Interviewer: The binder covers a patch of helix, loop and strand on a DUF2958 domain-containing protein, where charged side chains lie beside aromatic and aliphatic ones.

The target sequence is METFELASLLVRQGSEEWPVSFERARLFVIQQYGTFSWYIELDGMQQEALLRRFAESLDIDVSVQAVTVGGKSLSGDGFFHPNPQKRAAAVRGQGELGGYH

The starting minibinder is MSERERELARRIIEAARRYGVEELKEKVREALDEIIEELSPLQKVLLDALEREAEDQMEVISLLKAILKPASEEQLERVLRVFEQ

Co-folded model of the target and the binder:
Amino acid sequence: METFELASLLVRQGSEEWPVSFERARLFVIQQYGTFSWYIELDGMQQEALLRRFAESLDIDVSVQAVTVGGKSLSGDGFFHPNPQKRAAAVRGQGELGGYH
Amino acid sequence: MSERERELARRIIEAARRYGVEELKEKVREALDEIIEELSPLQKVLLDALEREAEDQMEVISLLKAILKPASEEQLERVLRVFEQ
Repeated sequence: METFELASLLVRQGSEEWPVSFERARLFVIQQYGTFSWYIELDGMQQEALLRRFAESLDIDVSVQAVTVGGKSLSGDGFFHPNPQKRAAAVRGQGELGGYH
Repeated sequence: MSERERELARRIIEAARRYGVEELKEKVREALDEIIEELSPLQKVLLDALEREAEDQMEVISLLKAILKPASEEQLERVLRVFEQ
């Protein structure tokens, strides 16, 4: 498992986009048993309206553009899973992670 | 999703919110067993995550939304019936 600390994260859905504000964001890459998966954990989110928007919507497909603290650009599609009570969210990646290699 | 599919999914999610996390997981399994042979590999991975990883109702509901998104109108009707029992 490989972990990237994120410096920035942009979430897009349709024509809308949101720069995400967080205390900590980490992107995990898991390559086990011939499979590739990735996900993002977001902690300390203060954008309560953004979390509620996704909590109240059926539409949770997103694309993301992330920049790691080391300057690496990573992008992909996934599902946005909010947890407003914990001020947290996750993005479960679907498919490839652009910029990973 | 069609307008009809979105309405059915919305009703399923509304019904799901009435359960606590453990009862909701049981209800989701019961409902998805009606269509289990029709689920894609991705839907089955999401169901496994729902059962093994979700710790509260919000996490279960979020995973359920992802499972229901590719479902057909007929599949959504069958799931909704279980939630309305």

How do they meet?

Designer: The binder's helix 4 lies across target residues F54 to D61 and the strand residues F79, H81 and N83. The preceding loop reaches target K86, helix 3 reaches R92, and helix 1 meets A55, L58 and D59. Every structure and outcome here is computed, with nothing measured. Each candidate is compared with the best design so far, the template.

Interviewer: Up, down or flat: how does K65I affect binding?

Designer: Sharply down, in the prediction. Binder K65, in helix 4, hydrogen-bonds to the backbone of target F54, A55 and S57 while resting against S57, L58 and I60. Isoleucine's side chain cannot make those bonds, and the candidate has no reliable placement.

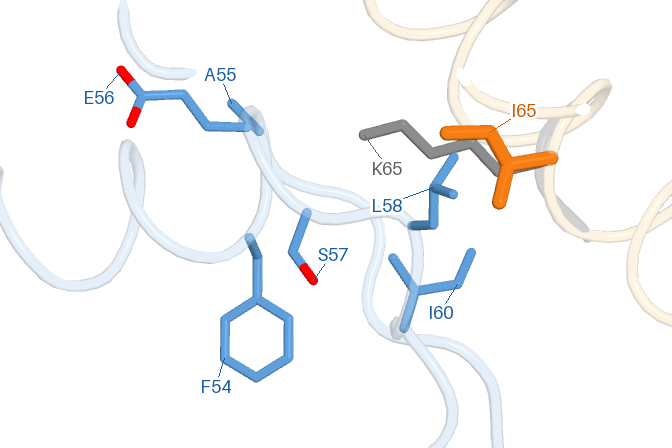
K65I laid onto the template's pose, with the old side chain gray, the new one orange, and target residues including F54, A55 and S57 blue. Dashes in these pictures mark polar contacts in a single prediction; some don't hold up in repeat predictions, and the text doesn't count them.

Interviewer: Will the target be bound less tightly after K65A?

Designer: Yes, far less tightly, as modelled. Alanine gives up both lysine's amine and its long stem, and again no dependable pose emerges. That suggests isoleucine's trouble goes beyond its branched shape.

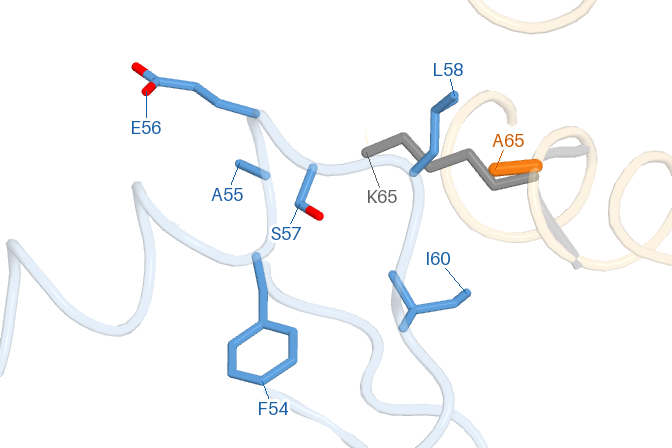
K65A laid onto the template's pose, near target F54 to L58 and I60.

Interviewer: If we introduce L46F, should we expect improvement?

Designer: Yes, improvement is expected, and this becomes the template. Leucine in helix 3 only grazes target F79, whereas phenylalanine lies against both F79 and R92. Binder K69 also gains contact with F79. The broad ring plausibly suits an aromatic neighbour and arginine's flat, charged tip.

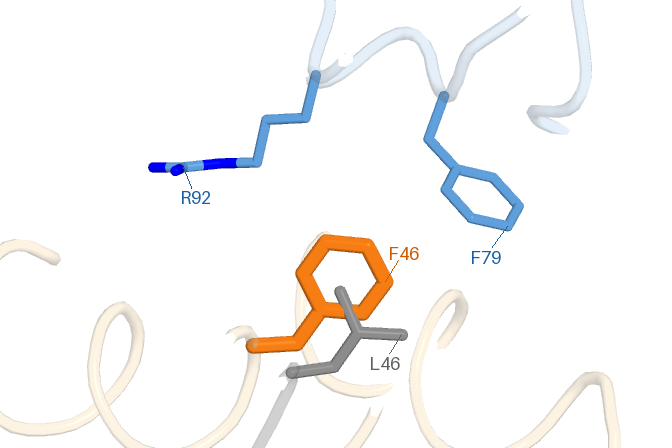
L46F beside target F79 and R92.

Interviewer: Which way does binding go with E59M?

Designer: Far down, by prediction. Binder E59, in helix 4, makes a hydrogen bond to target N83 and a salt bridge to K86. Methionine offers similar length without the carboxylate, and the binding arrangement becomes uncertain.

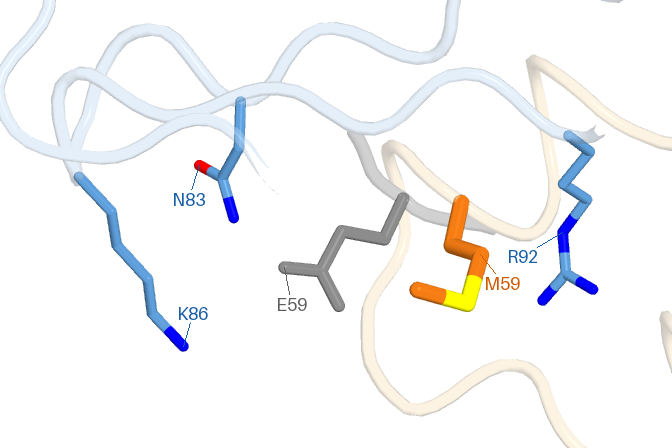
E59M with target N83, K86 and R92.

Interviewer: Does L63Y loosen the hold on the target?

Designer: Yes, the predicted hold is much looser. Binder L63, in helix 4, nestles against target H81 and R92. With tyrosine there is no trustworthy pose, perhaps because the larger ring is hard to accommodate.

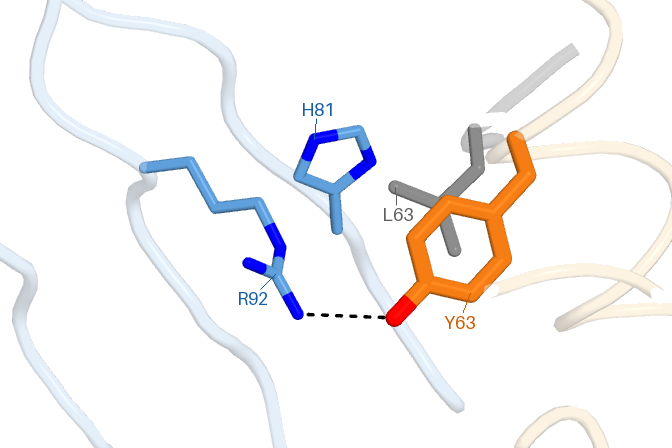
L63Y beside target H81 and R92.

Interviewer: Should we expect a better binder from M58V?

Designer: Yes, a large improvement is expected, and the edit joins the template. Methionine, early in helix 4, touches target A55 and P84, while valine sits against N83 instead. A compact nonpolar group may fit more neatly here, with less flexibility to lose on binding.

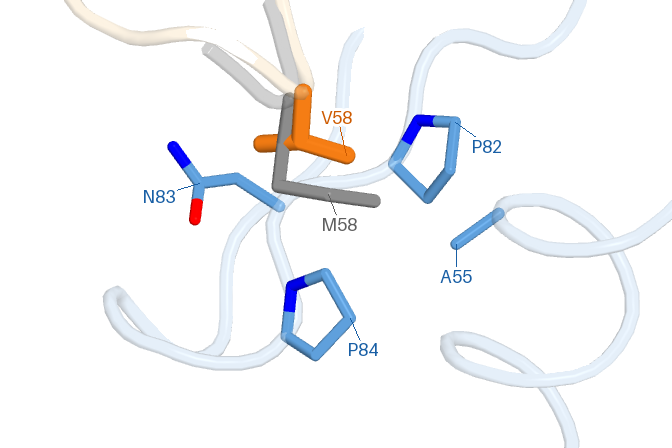
M58V with target A55, P82, N83 and P84.

Interviewer: Is binding up, down or flat with A49V?

Designer: Up, as computed, so the template now carries it alongside L46F and M58V. Alanine and valine at this helix 3 position both merely brush target R92, and binder L63 loses its contact with that arginine. The contacts don't explain the gain.

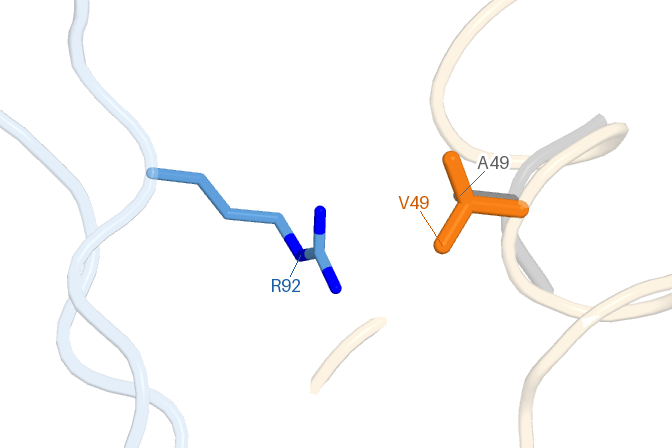
A49V near target R92.

Interviewer: On this template, will E59M mean weaker binding?

Designer: Yes, much weaker binding is predicted again. Glutamate's links to target N83 and K86 are unavailable to methionine, and the candidate cannot be placed with confidence. The two added valines don't appear to compensate.

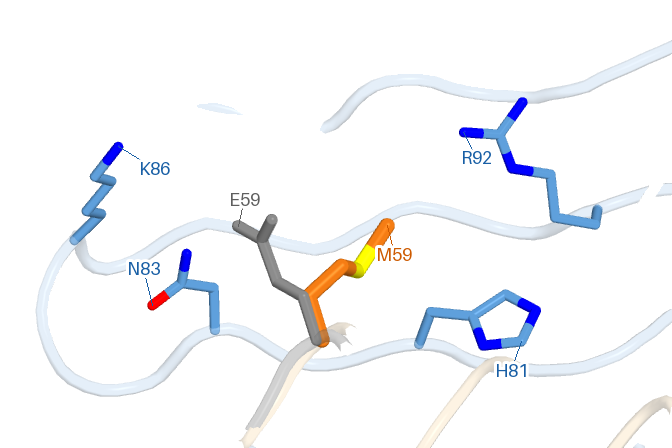
E59M with target H81, N83, K86 and R92.

Interviewer: And should L63Y improve this template?

Designer: No, expect a decline. Leucine now touches only target H81. Tyrosine keeps that contact, leans on R92 and hydrogen-bonds to it, while binder V58 picks up target P84. The extra contacts don't account for the loss, though fitting the ring may carry a cost that outweighs them.

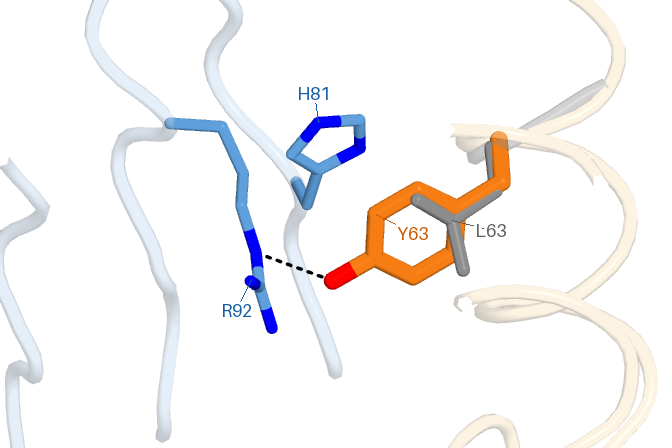
L63Y with target H81 and R92.

Interviewer: Does E55D move binding up, down or neither?

Designer: Down, in the prediction. This binder loop position forms a salt bridge with target K86 either way, but binder V58 loses contact with target N83. Aspartate is one carbon shorter, so keeping the bridge may pull the neighbouring residues out of position.

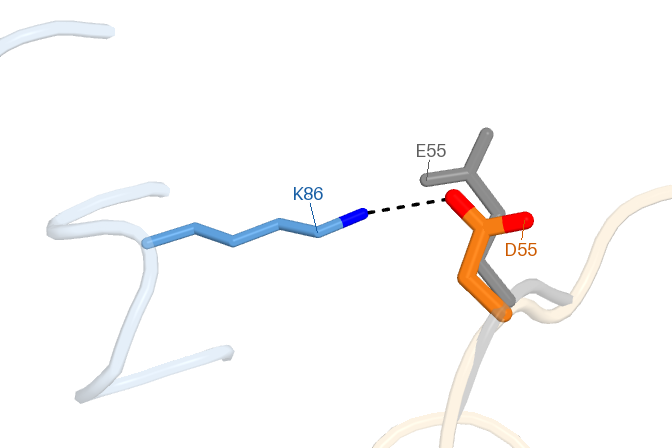
E55D beside target K86.

Interviewer: Is the target held less tightly after D56N?

Designer: Yes, far less tightly, as modelled. Binder D56, in the same loop, hydrogen-bonds to target N83, and the asparagine candidate has no convincing pose. Asparagine is similar in size and can also hydrogen-bond, so the negative charge, near target K86, probably matters.

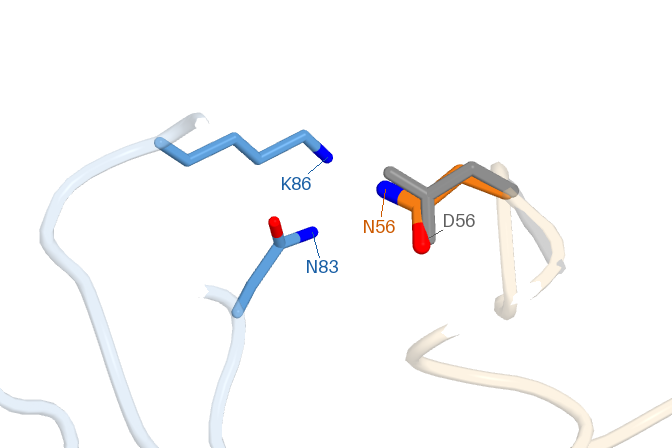
D56N laid onto the template's pose, near target N83 and K86.

Interviewer: Would A66L be expected to help?

Designer: No, expect a steep decline. Binder A66, in helix 4, sets its methyl group against target F79. Leucine leaves the placement unresolved, which suggests too little room for a larger side chain.

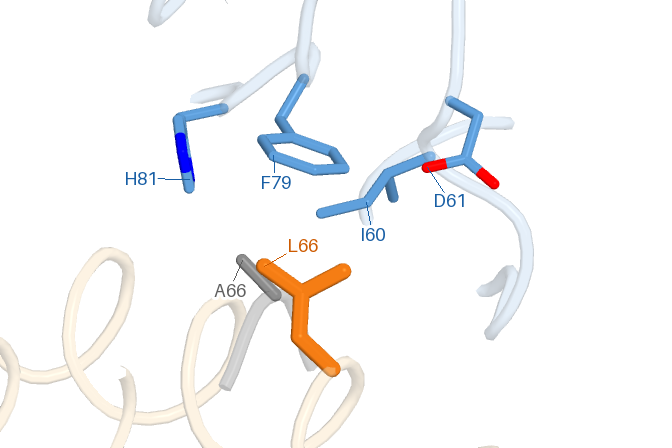
A66L with target I60, D61, F79 and H81.

Interviewer: What about A66G: up, down or flat?

Designer: Far down, as computed. Glycine only skims target I60 and F79, and binder V58 comes away from target N83. Removing the methyl probably leaves a gap and may loosen the helix. Together with leucine, this points to a narrow size preference.

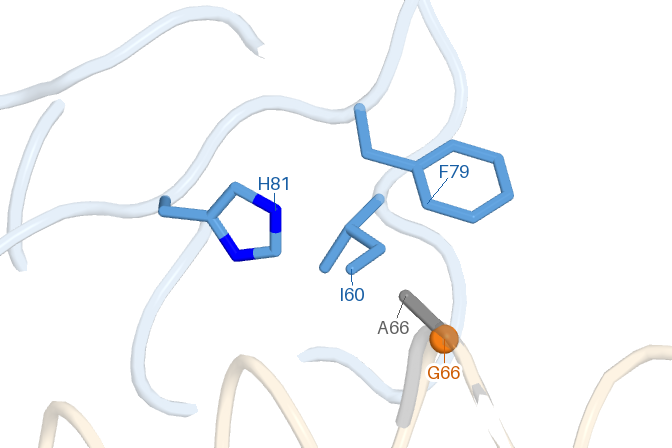
A66G with target I60, F79 and H81.

Interviewer: Will binding be weaker with E59Q?

Designer: Yes, it is predicted to be much weaker. Glutamine still touches target N83 but makes neither the hydrogen bond to it nor the salt bridge to K86. Binder D56 and V58 lose their N83 contacts too. Glutamine and methionine both lack the charge, so the carboxylate seems to hold this cluster together.

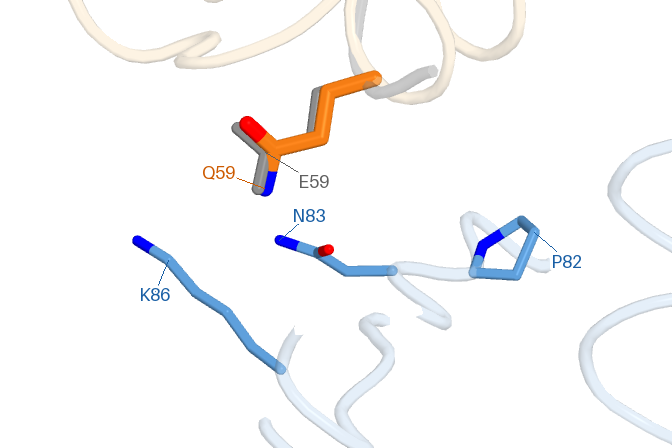
E59Q with target P82, N83 and K86.

Interviewer: If we introduce V58S, should the binder improve?

Designer: No, expect a large decline. Serine trades valine's packing against target N83 for a hydrogen bond to the backbone of P82. That bond may not repay the lost packing and the cost of taking a hydroxyl out of water. With methionine also behind valine, the site seems to favor something both compact and nonpolar.

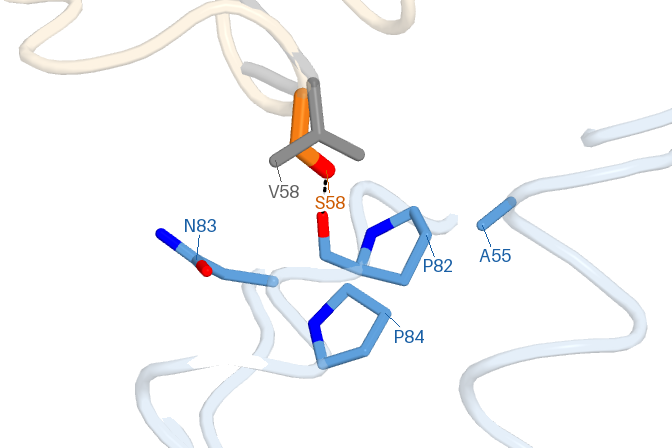
V58S with target A55, P82, N83 and P84.

Interviewer: Where does K65E send binding?

Designer: Steeply down, by prediction. Lysine donates hydrogen bonds to the backbone of target F54, A55 and S57, where a helix ends. Glutamate would present a negative charge to those carbonyl oxygens, and no reliable pose appears. Like isoleucine and alanine, it lacks the amine this site seems to need.

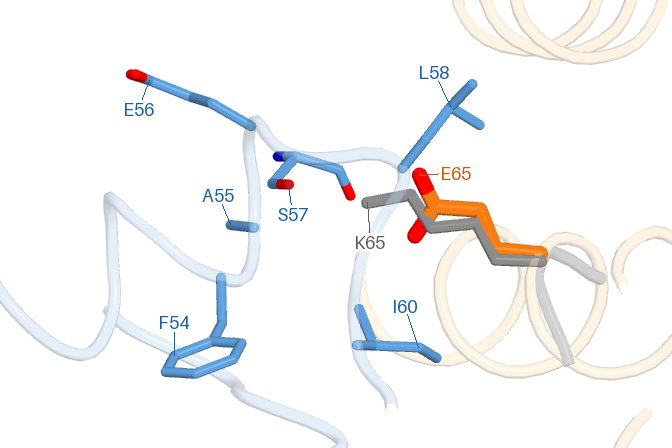
K65E laid onto the template's pose, near target F54 to L58 and I60.

Interviewer: Which design comes out best overall?

Designer: The one carrying L46F, A49V and M58V. It is predicted to bind far better than the start, with a confidently modelled interface.

Its sequence is MSERERELARRIIEAARRYGVEELKEKVREALDEIIEELSPLQKVFLDVLEREAEDQVEVISLLKAILKPASEEQLERVLRVFEQ

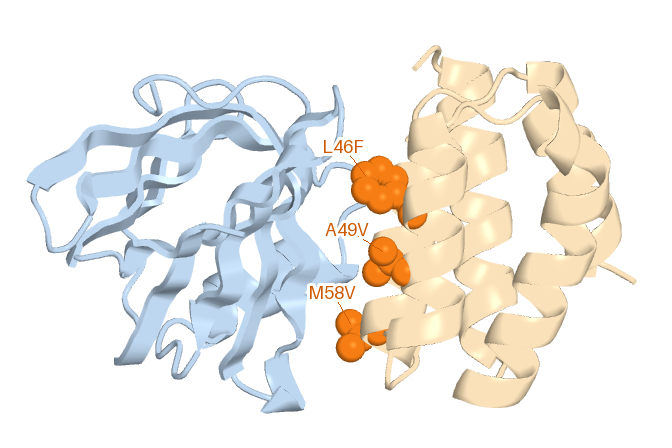
The whole final complex, with the target pale blue, the binder pale orange, and the side chains changed by L46F, A49V and M58V as orange spheres.

Interviewer: What does this target want from a binder?

Designer: The predictions favor two polar anchors. One is binder K65, bonding to the backbone of target F54, A55 and S57. The other is the acidic group of binder E55, D56 and E59 around target N83 and K86, where even conservative edits set the design back.

Around those anchors, they favor closely sized nonpolar side chains on the binder: aromatic F46 against target F79 and R92, compact V58 against N83, L63 against H81, and small A66 against F79. Valine is preferred to alanine at 49, for no clear reason. Binder R6, A9, S62 and K69 also make contacts, but no candidate tests them.

The predictions argue against replacing the lysine at 65, neutralizing 56 or 59, shortening 55, putting serine at 58 or tyrosine at 63, and making 66 larger or smaller. At both 58 and 63, a new hydrogen bond comes with weaker predicted binding, so an added bond is no guarantee of a better fit.